# Reading an antibody interface on L-rhamnose mutarotase

The surface we examined on L-rhamnose mutarotase, from Bacteroidota, consisted of two helical stretches and the loops beside them. It offered a mixture of hydrophobic side chains, charges and exposed backbone, and an antibody Fv lay across it.

The target sequence: MHLSVQRFCKTMELRNDPSLIEAYKKAHAKGAAWPEITQGMKDVGILDMEIYLLGRKLFMIMDTVADFDHEKAMAELATKPRQGEWEAHMSQFQDSSAEATADQKWQLMERIYKMDE

The starting heavy and light chains: VH: DVQLQESGPSLVKPSQTLSLTCSVTGDSVSLYIWSWIRKFPGNRLEYMGYVAPFDITHYNPSLKSRISITRDTSKNQYYLDLNSVTTEDTATYYCANDRFDYWGQGTLVTVSA VL: DIVLTQSPATLSVTPGNSVSLSCRASQSIENYLHWYQQKSHESPRLLIKYANRLESGIPSRFSGSGSGTDFTLSINSVETEDFGMYFCQQSDSTPYTFGGGTKLEIK

In silico complex, binder last:
Amino acid sequence: MHLSVQRFCKTMELRNDPSLIEAYKKAHAKGAAWPEITQGMKDVGILDMEIYLLGRKLFMIMDTVADFDHEKAMAELATKPRQGEWEAHMSQFQDSSAEATADQKWQLMERIYKMDE
Amino acid sequence: DVQLQESGPSLVKPSQTLSLTCSVTGDSVSLYIWSWIRKFPGNRLEYMGYVAPFDITHYNPSLKSRISITRDTSKNQYYLDLNSVTTEDTATYYCANDRFDYWGQGTLVTVSA
Amino acid sequence: DIVLTQSPATLSVTPGNSVSLSCRASQSIENYLHWYQQKSHESPRLLIKYANRLESGIPSRFSGSGSGTDFTLSINSVETEDFGMYFCQQSDSTPYTFGGGTKLEIK
Repeated sequence: MHLSVQRFCKTMELRNDPSLIEAYKKAHAKGAAWPEITQGMKDVGILDMEIYLLGRKLFMIMDTVADFDHEKAMAELATKPRQGEWEAHMSQFQDSSAEATADQKWQLMERIYKMDE
Repeated sequence: DVQLQESGPSLVKPSQTLSLTCSVTGDSVSLYIWSWIRKFPGNRLEYMGYVAPFDITHYNPSLKSRISITRDTSKNQYYLDLNSVTTEDTATYYCANDRFDYWGQGTLVTVSA
Repeated sequence: DIVLTQSPATLSVTPGNSVSLSCRASQSIENYLHWYQQKSHESPRLLIKYANRLESGIPSRFSGSGSGTDFTLSINSVETEDFGMYFCQQSDSTPYTFGGGTKLEIK
């Protein structure tokens, strides 16, 4: 028996600066993420998140509760404690404006294959 | 509302270290990237380097190992140290944020005997 | 290092006329090109970011165009307050670099 979840995959590019790529990785190292950010994601129904890097391209996997309404959840996430501050902090490593929300920065990817469907 | 202000000596002797302070209000020095830029006589601008979160730095290779950019997050300040100065280091020095949309007023530093 | 070549070095203009300032990069910098104005005894002021995005508070007579290696700053109907130095700057790769500037003067 498997619990129903939804999965969203997103991509973004980091600025073309090796030193800032290193800083981005340090900001996401074990224990470095702000507790308020993790709690805000949990509060809107995000169950797990992994971020992968190749060169300066990021790939993010976000697993959510089965009844997750992505548009509504992302709008609510943007209002969570310290979320705006975190996104402004992140924007300096990314090709994005300081005022952009996470949903405006991360590009949602189309799933083109799933084995047993 | 971010504001930056340079402070430090206006006259430095050759071979000494040029040391400047940038005082920042309106944003956290610890969370953001902060730069130093200088303008030579004759209107040439040079990007000198930055300090970023986790004390990660980048320096213009033209300055080699002469430059150091550091910060004191408790004072919300960051600093420029330029070693072994010559008269060619005479310039107006600016602090600025990462995106260069906020600049200090600039401070002229003259290097002469 | 990426070299930005600005031309002309000096541009004389009668107020009310329009002008274009050129910035050429030694390699493609996509749209990572920004324009600044600096008047005597002032700090640089950002005008245009990312080749063509007008910064908040900058008059609409300023505009930017181009991508890759060739970029243009245009000023429609130059006003007396527009005289000064104009610099382009690239943020595509470190070290970030500035162009040599164009002096806009009254004639």

Every structure and outcome here came from computation, and no binding was ever measured. Residues were numbered sequentially along each chain, without an antibody numbering scheme.

At the start, heavy CDR-H2 covered the target helix around Ala23, while CDR-H1 met the other helix at His89 and Gln92. Heavy Asp98 and light Tyr96 both engaged target Arg15. A script chose the substitutions, and each step was compared with the best design so far, the reference.

## Step 1: heavy A52D, I56L and D98N, light Y96N

These four substitutions came out far behind in the prediction, with no reliable placement of the antibody. Heavy Asp98 had formed a salt bridge with target Arg15, and light Tyr96 had hydrogen-bonded to it. Heavy Ile56 had rested along the target helix from Ser19 to Lys26, and heavy Ala52 had grazed target Leu20. Disturbing both partners of Arg15 and putting a charge beside a leucine were plausible costs, though inseparable here.

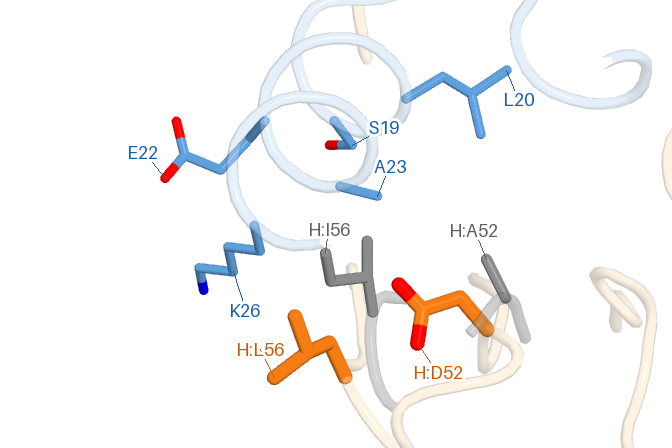
Heavy I56L and A52D near target Ser19, Leu20, Glu22, Ala23 and Lys26, with old side chains gray, new ones orange and target residues blue. Here and below, any dashes link polar atoms that lie close in one sampled model; only those that persist from model to model count as bonds in the text.

## Step 2: heavy F54L

On its own, heavy F54L fell far behind in the prediction. The phenylalanine had lain against target Ala23, Lys26 and Ala27, whereas the leucine variant found no dependable pose. Alanines leave a shallow surface on a helix, and a broad ring probably covered it better than a smaller, branched side chain could.

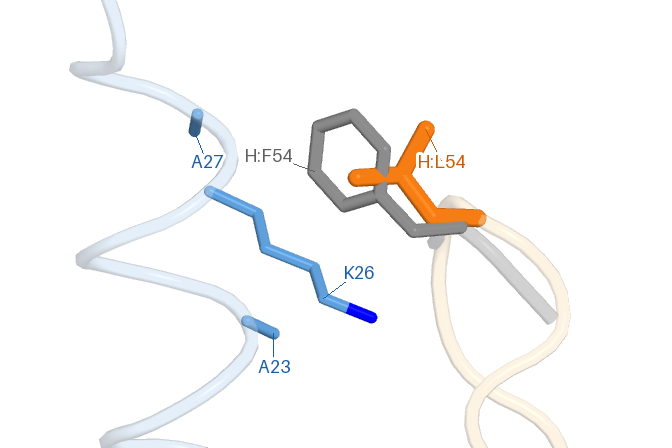
Heavy F54L beside target Ala23, Lys26 and Ala27.

## Step 3: heavy Y50L and T57Y

The prediction put this pair far behind. Heavy Tyr50 had hydrogen-bonded to target Asp17 and leaned on Leu20, but leucine only brushed Asp17. Heavy Tyr57, like the threonine before it, hardly reached target Ser19. Light Tyr96 also lost its bond to target Arg15. Despite gains elsewhere, the loss of these polar contacts seemed the likeliest explanation.

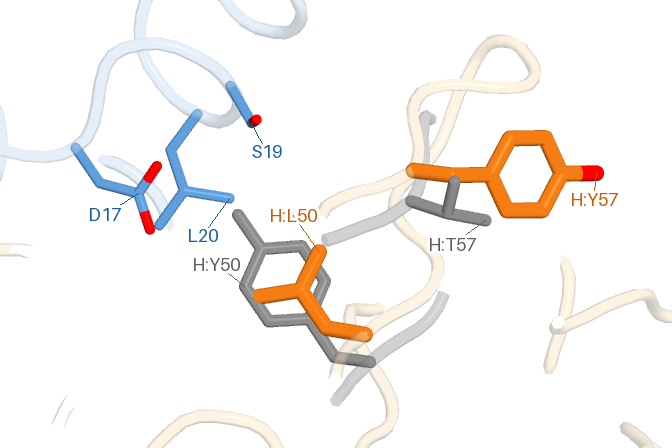
Heavy Y50L and T57Y with target Asp17, Ser19 and Leu20.

## Step 4: heavy Y50I, P53N, F54I and R99Y

This set came out far behind and yielded no trustworthy complex. It removed the rings of heavy Tyr50 and Phe54, along with heavy Pro53, which had sat against target His89 and Phe93. It also replaced heavy Arg99, a hydrogen-bond donor to the target backbone at Ser91 and Ser96. With so much changed, no single cause could be assigned.

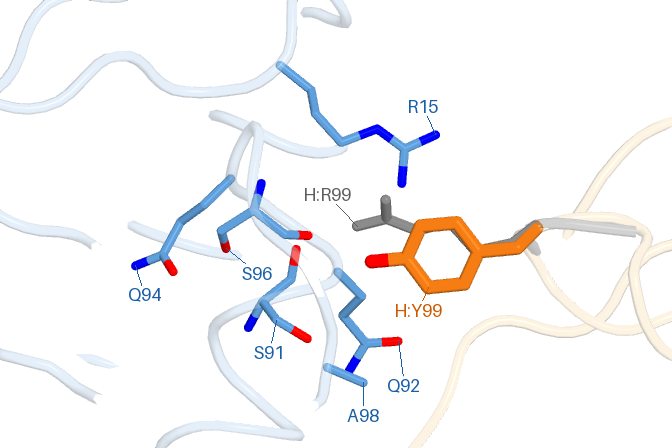
Heavy R99Y, laid onto the earlier design's pose, near target Arg15, Ser91 and Ser96.

## Step 5: heavy A52L and R99I

Together, these two finished behind in the prediction. Heavy Leu52 reached target Ser19 and Leu20, and heavy Ile99 lay against target Arg15 in place of the arginine's backbone bonds. Meanwhile heavy Tyr50 lost target Leu20, Pro53 lost target Phe93, and Phe54 lost target Ala23. The larger leucine may have displaced its neighbours, so that new contacts came at the expense of old ones.

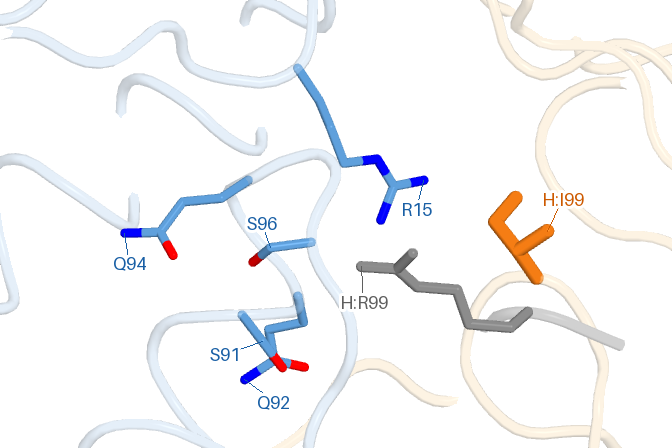
Heavy R99I among target Arg15, Ser91, Gln92, Gln94 and Ser96.

## Step 6: heavy I33P, F54M and R99L, light Y96T

Here the variant landed far behind, without a credible pose. Heavy Ile33 had touched target Leu20 and used its backbone to hydrogen-bond with target Gln92. Proline lacks an amide hydrogen and might have disrupted that arrangement. However, the heavy Phe54 ring, the heavy Arg99 bonds and the light Tyr96 hydroxyl disappeared too.

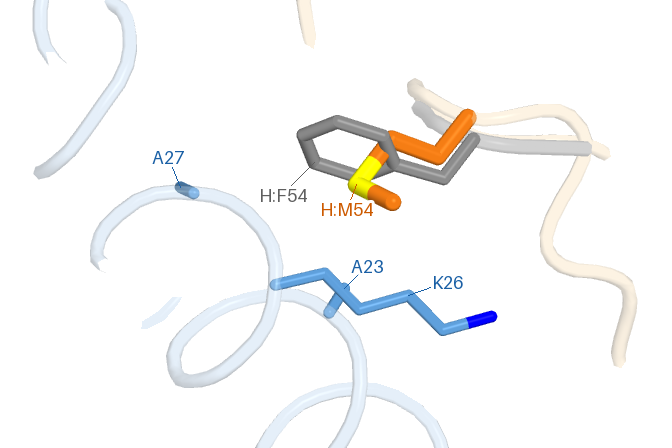
Heavy F54M, laid onto the earlier design's pose, beside target Ala23, Lys26 and Ala27.

## Step 7: heavy L31F and F54I, light T94N and Y96V

The prediction left this combination far behind and could not settle its position. Heavy Leu31 had nestled against target Trp34, with backbone bonds to His89 and Gln92, while light Thr94 had only skimmed target Asp17. Phenylalanine might have crowded the first site, but the simultaneous loss of heavy Phe54 and light Tyr96 prevented any separate verdict.

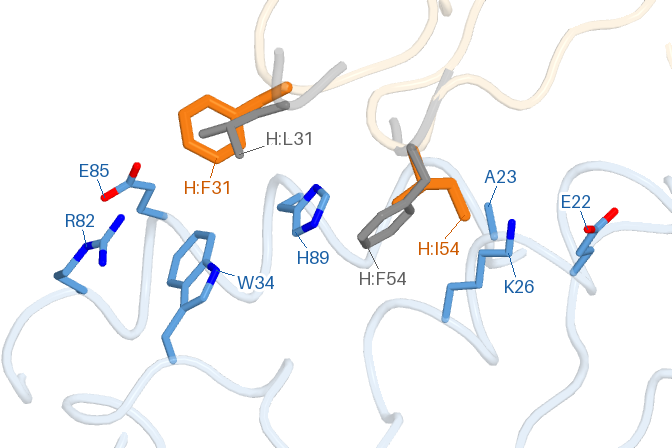
Heavy L31F and F54I, laid onto the earlier design's pose, near target Ala23, Lys26, Trp34 and His89.

## Step 8: heavy R99Q

This single substitution came out behind. Heavy Arg99 had reached the target backbone at Ser91 and Ser96 despite lying near the like charge of target Arg15. Glutamine removed that repulsion but held no lasting contact. Heavy Thr57 gained a backbone bond to target Ser19, and heavy Tyr32 lost target Gln92. In this setting, arginine's reach apparently outweighed its awkward charge.

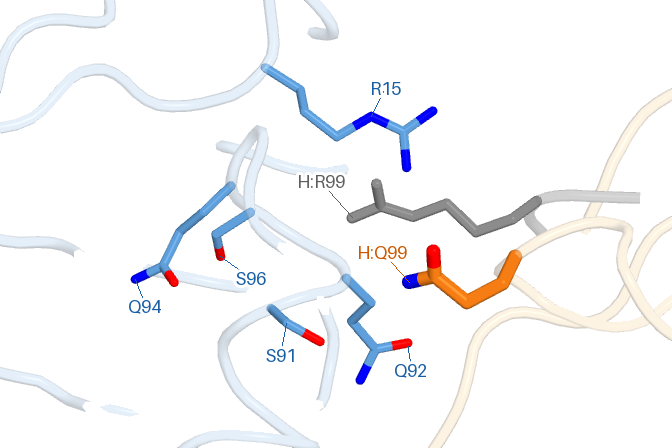
Heavy R99Q with target Arg15, Ser91, Gln92, Gln94 and Ser96.

## Step 9: heavy I33Y and T57N

Heavy I33Y with T57N trailed far behind in the prediction, and no convincing pose emerged. Heavy Thr57 had been marginal, just grazing target Ser19, whereas heavy Ile33 had sat against target Leu20 and Gln92. Tyrosine may have been too bulky there, although it was not tested alone.

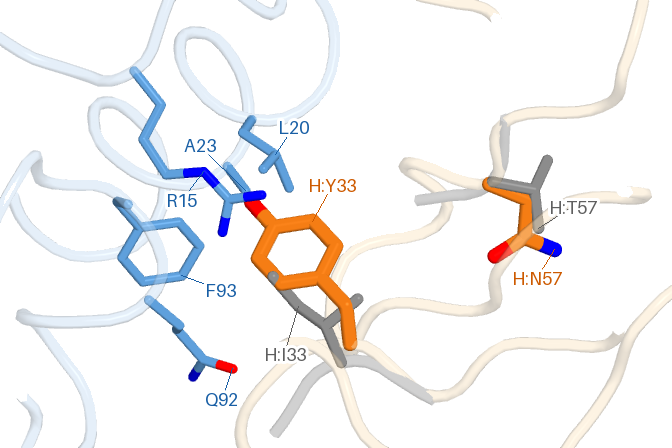
Heavy I33Y and T57N, laid onto the earlier design's pose, near target Leu20, Gln92 and Phe93.

## Step 10: heavy P53H, F54V, H58S and R99D

These substitutions also came out far behind, leaving the binding arrangement unresolved. Heavy Pro53 and Phe54 had together spanned both target helices, while heavy His58 had scarcely met target Ser19. An aspartate at heavy 99 might in principle have complemented target Arg15, but any such benefit was hidden in a variant that also remade CDR-H2.

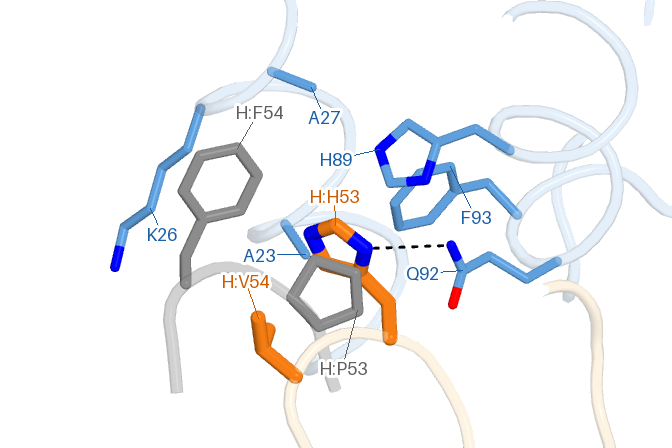
Heavy P53H and F54V near target Ala23, Lys26, Ala27, His89 and Phe93.

## Step 11: heavy W34H

Heavy W34H came out ahead in the prediction and became the reference. Neither tryptophan nor histidine made steady contact with the target. Elsewhere, heavy Leu31 settled against target His89, heavy Thr57 gained a backbone bond to target Ser19, and heavy Arg99 gained a bond to target Ser96. Heavy Tyr32 lost target Gln92, and heavy Pro53 lost target Phe93. The effect was presumably indirect, perhaps a shift in how the loops were supported.

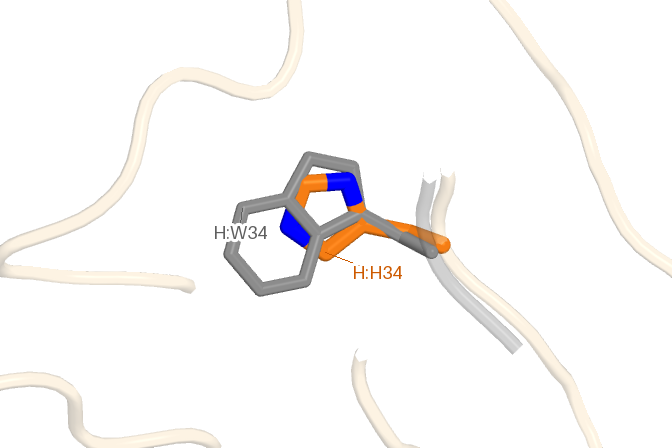
Heavy W34H, with no target residue close enough to be drawn.

## Step 12: light R53Q

Against the new reference, light R53Q fell behind. The arginine had hydrogen-bonded to the backbone of target Ser96, and glutamine kept no stable contact. Heavy Arg99 also lost a bond to Ser96, while light Asn31 and Tyr32 lost contacts with target Ser97. The long donor side chain seemed to help hold this target loop where others could reach it.

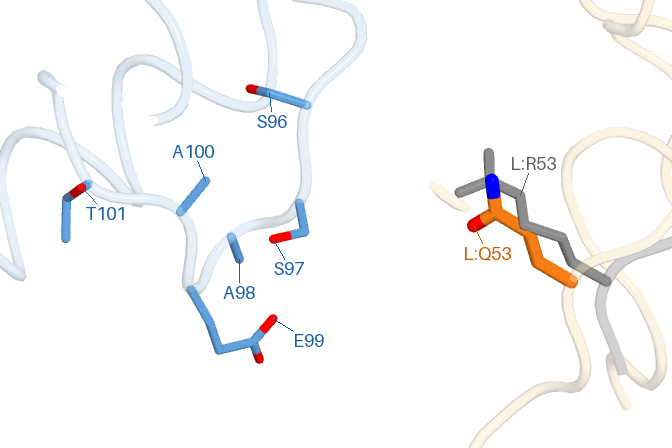
Light R53Q beside the target stretch from Ser96 to Thr101.

## Step 13: heavy Y50V and F54I, light Y50F and Y96F

In the prediction, this group ended far behind with no reliable pose. Each tyrosine had supplied hydrogen bonding: heavy Tyr50 to target Asp17, light Tyr50 to target Ser96, and light Tyr96 to target Arg15 and Asp17. All those hydroxyls vanished along with the heavy Phe54 ring, so their individual importance remained open.

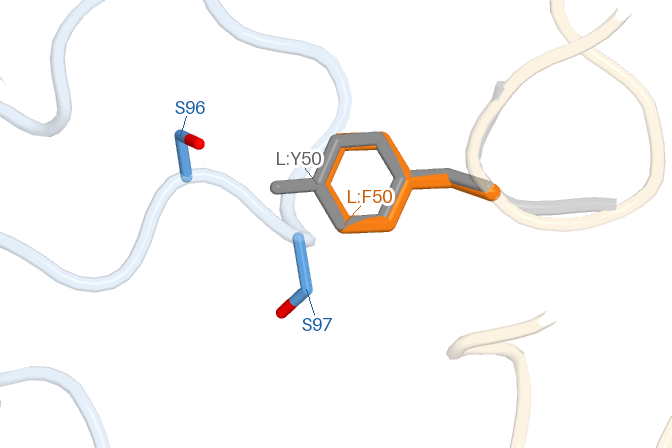
Light Y50F, laid onto the earlier design's pose, beside target Ser96 and Ser97.

## Step 14: heavy R99V, light T94P

This pair moved ahead in the prediction and was carried forward. Light Pro94 rested against target Asp17, which threonine had only skimmed. Heavy Val99 gave up the arginine's bonds to target Ser91 and Ser96 and made no steady contact, and light Tyr50 lost its bond to Ser96. Proline's closer fit or relief of the repulsion with target Arg15 could have compensated, but neither substitution was isolated. Evidently heavy Arg99 was not indispensable.

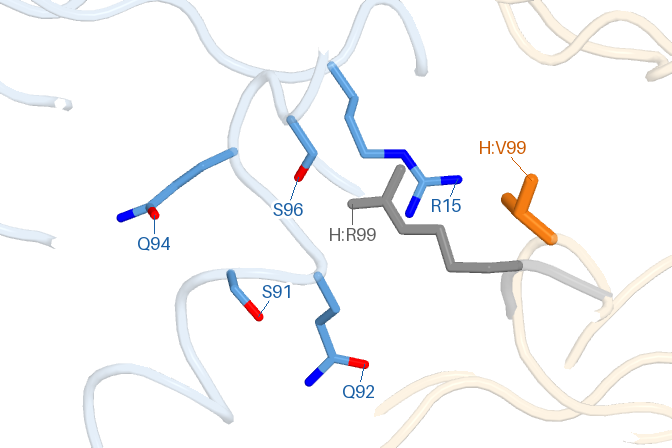
Heavy R99V near target Arg15, Ser91, Gln92, Gln94 and Ser96.

## Step 15: light Y96F

Light Y96F alone dropped far behind the reference. Tyrosine had hydrogen-bonded to target Arg15 and Asp17, while phenylalanine only brushed them. Heavy Phe54 also slipped off target Ala23, though heavy Tyr50 gained target Ser19. Because the side chains differed only by a hydroxyl, the comparison pointed strongly to that group's role on this charged loop.

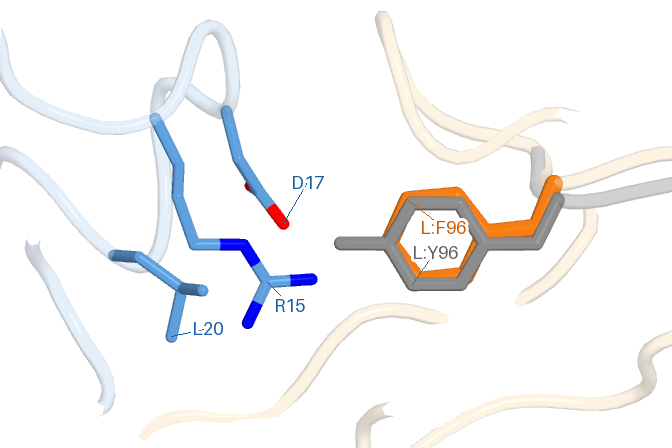
Light Y96F with target Arg15, Asp17 and Leu20.

## Step 16: heavy Y32M, I33V and V99R, light D92E

These four came out ahead in the prediction and formed the next reference. Heavy Met32 lay against target Ala88 and Gln92, where tyrosine had met Ala88 and His89. Heavy Val33 lost the side-chain packing of isoleucine but kept the backbone bond to target Gln92. The restored heavy Arg99 bonded to target Ser96 and the backbone of Ser91 and Gln94, again lying close to Arg15.

Light Glu92 hydrogen-bonded to target Asn16, which the shorter aspartate had hardly reached. Light Tyr96 lost its bond to target Arg15 but kept Asp17. The added polar contacts offered a reasonable explanation, with credit belonging to the set.

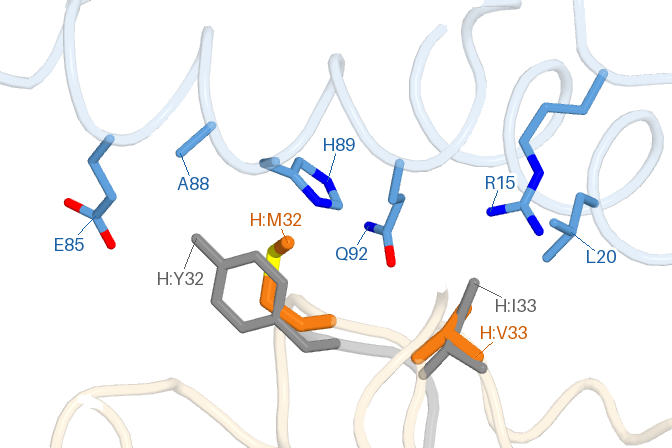
Heavy Y32M and I33V near target Leu20, Ala88, His89 and Gln92.

## Step 17: heavy I56R and T57K, light S93F and Y96H

The prediction placed this variant far behind and gave it no dependable pose. Heavy Ile56 had covered target Ser19, Glu22, Ala23 and Lys26, while heavy Thr57 and light Ser93 had made only glancing contacts. New positive charges near target Lys26 may have been unwelcome, despite nearby Glu22. Replacing light Tyr96 also removed the hydroxyl that had bonded to target Asp17.

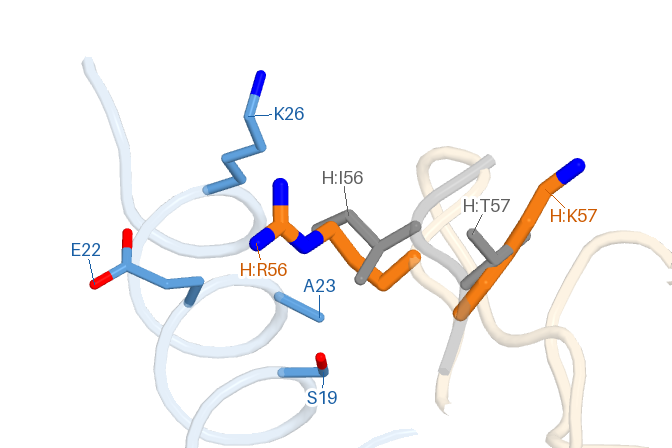
Heavy I56R and T57K beside target Ser19, Glu22, Ala23 and Lys26.

## The resulting design

The best design was the one from step 16. It carried heavy Y32M, I33V and W34H with light D92E and T94P, and heavy 99 had returned to arginine. It came out far ahead of the start in the prediction, with a confidently modelled interface.

Its sequences: VH: DVQLQESGPSLVKPSQTLSLTCSVTGDSVSLMVHSWIRKFPGNRLEYMGYVAPFDITHYNPSLKSRISITRDTSKNQYYLDLNSVTTEDTATYYCANDRFDYWGQGTLVTVSA VL: DIVLTQSPATLSVTPGNSVSLSCRASQSIENYLHWYQQKSHESPRLLIKYANRLESGIPSRFSGSGSGTDFTLSINSVETEDFGMYFCQQSESPPYTFGGGTKLEIK

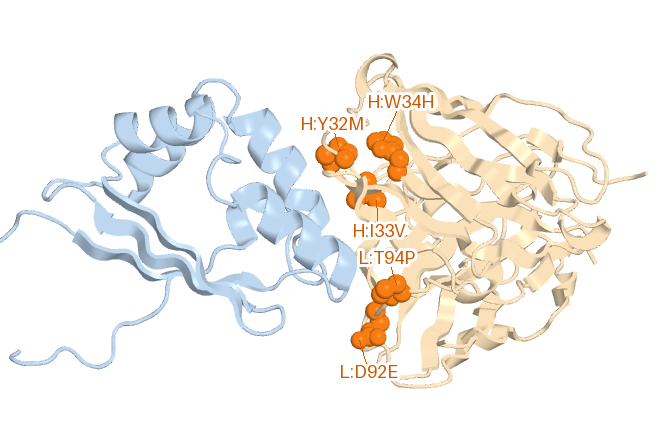
The whole final complex, with the target pale blue, the binder pale orange and side chains that differ from the start as orange spheres.

## What this target asked of a binder

Along the helices, the predictions favored close nonpolar cover, most clearly an aromatic ring at heavy 54 over target Ala23, Lys26 and Ala27. Heavy Ile56, Pro53, Leu31 and Met32 extended that cover, and the backbone of heavy 31 and 33 bonded to target Gln92.

On the loop from target Arg15 to Asp17, they favored polar partners, above all the hydroxyl of light Tyr96. Heavy Tyr50 and Asp98 and light Glu92 supplied further polar contacts, with light Pro94 alongside, though none was tested alone. Around target Ser96, long hydrogen-bond donors were preferred: arginine beat glutamine at both light 53 and heavy 99, although a design with heavy Val99 also advanced. Away from the contact surface, histidine was favored over tryptophan at heavy 34.

The predictions argued against trading heavy Phe54 for an aliphatic residue, removing the light Tyr96 hydroxyl, or replacing several established contacts at once. More tentatively, they discouraged extra bulk at heavy 33 and 52.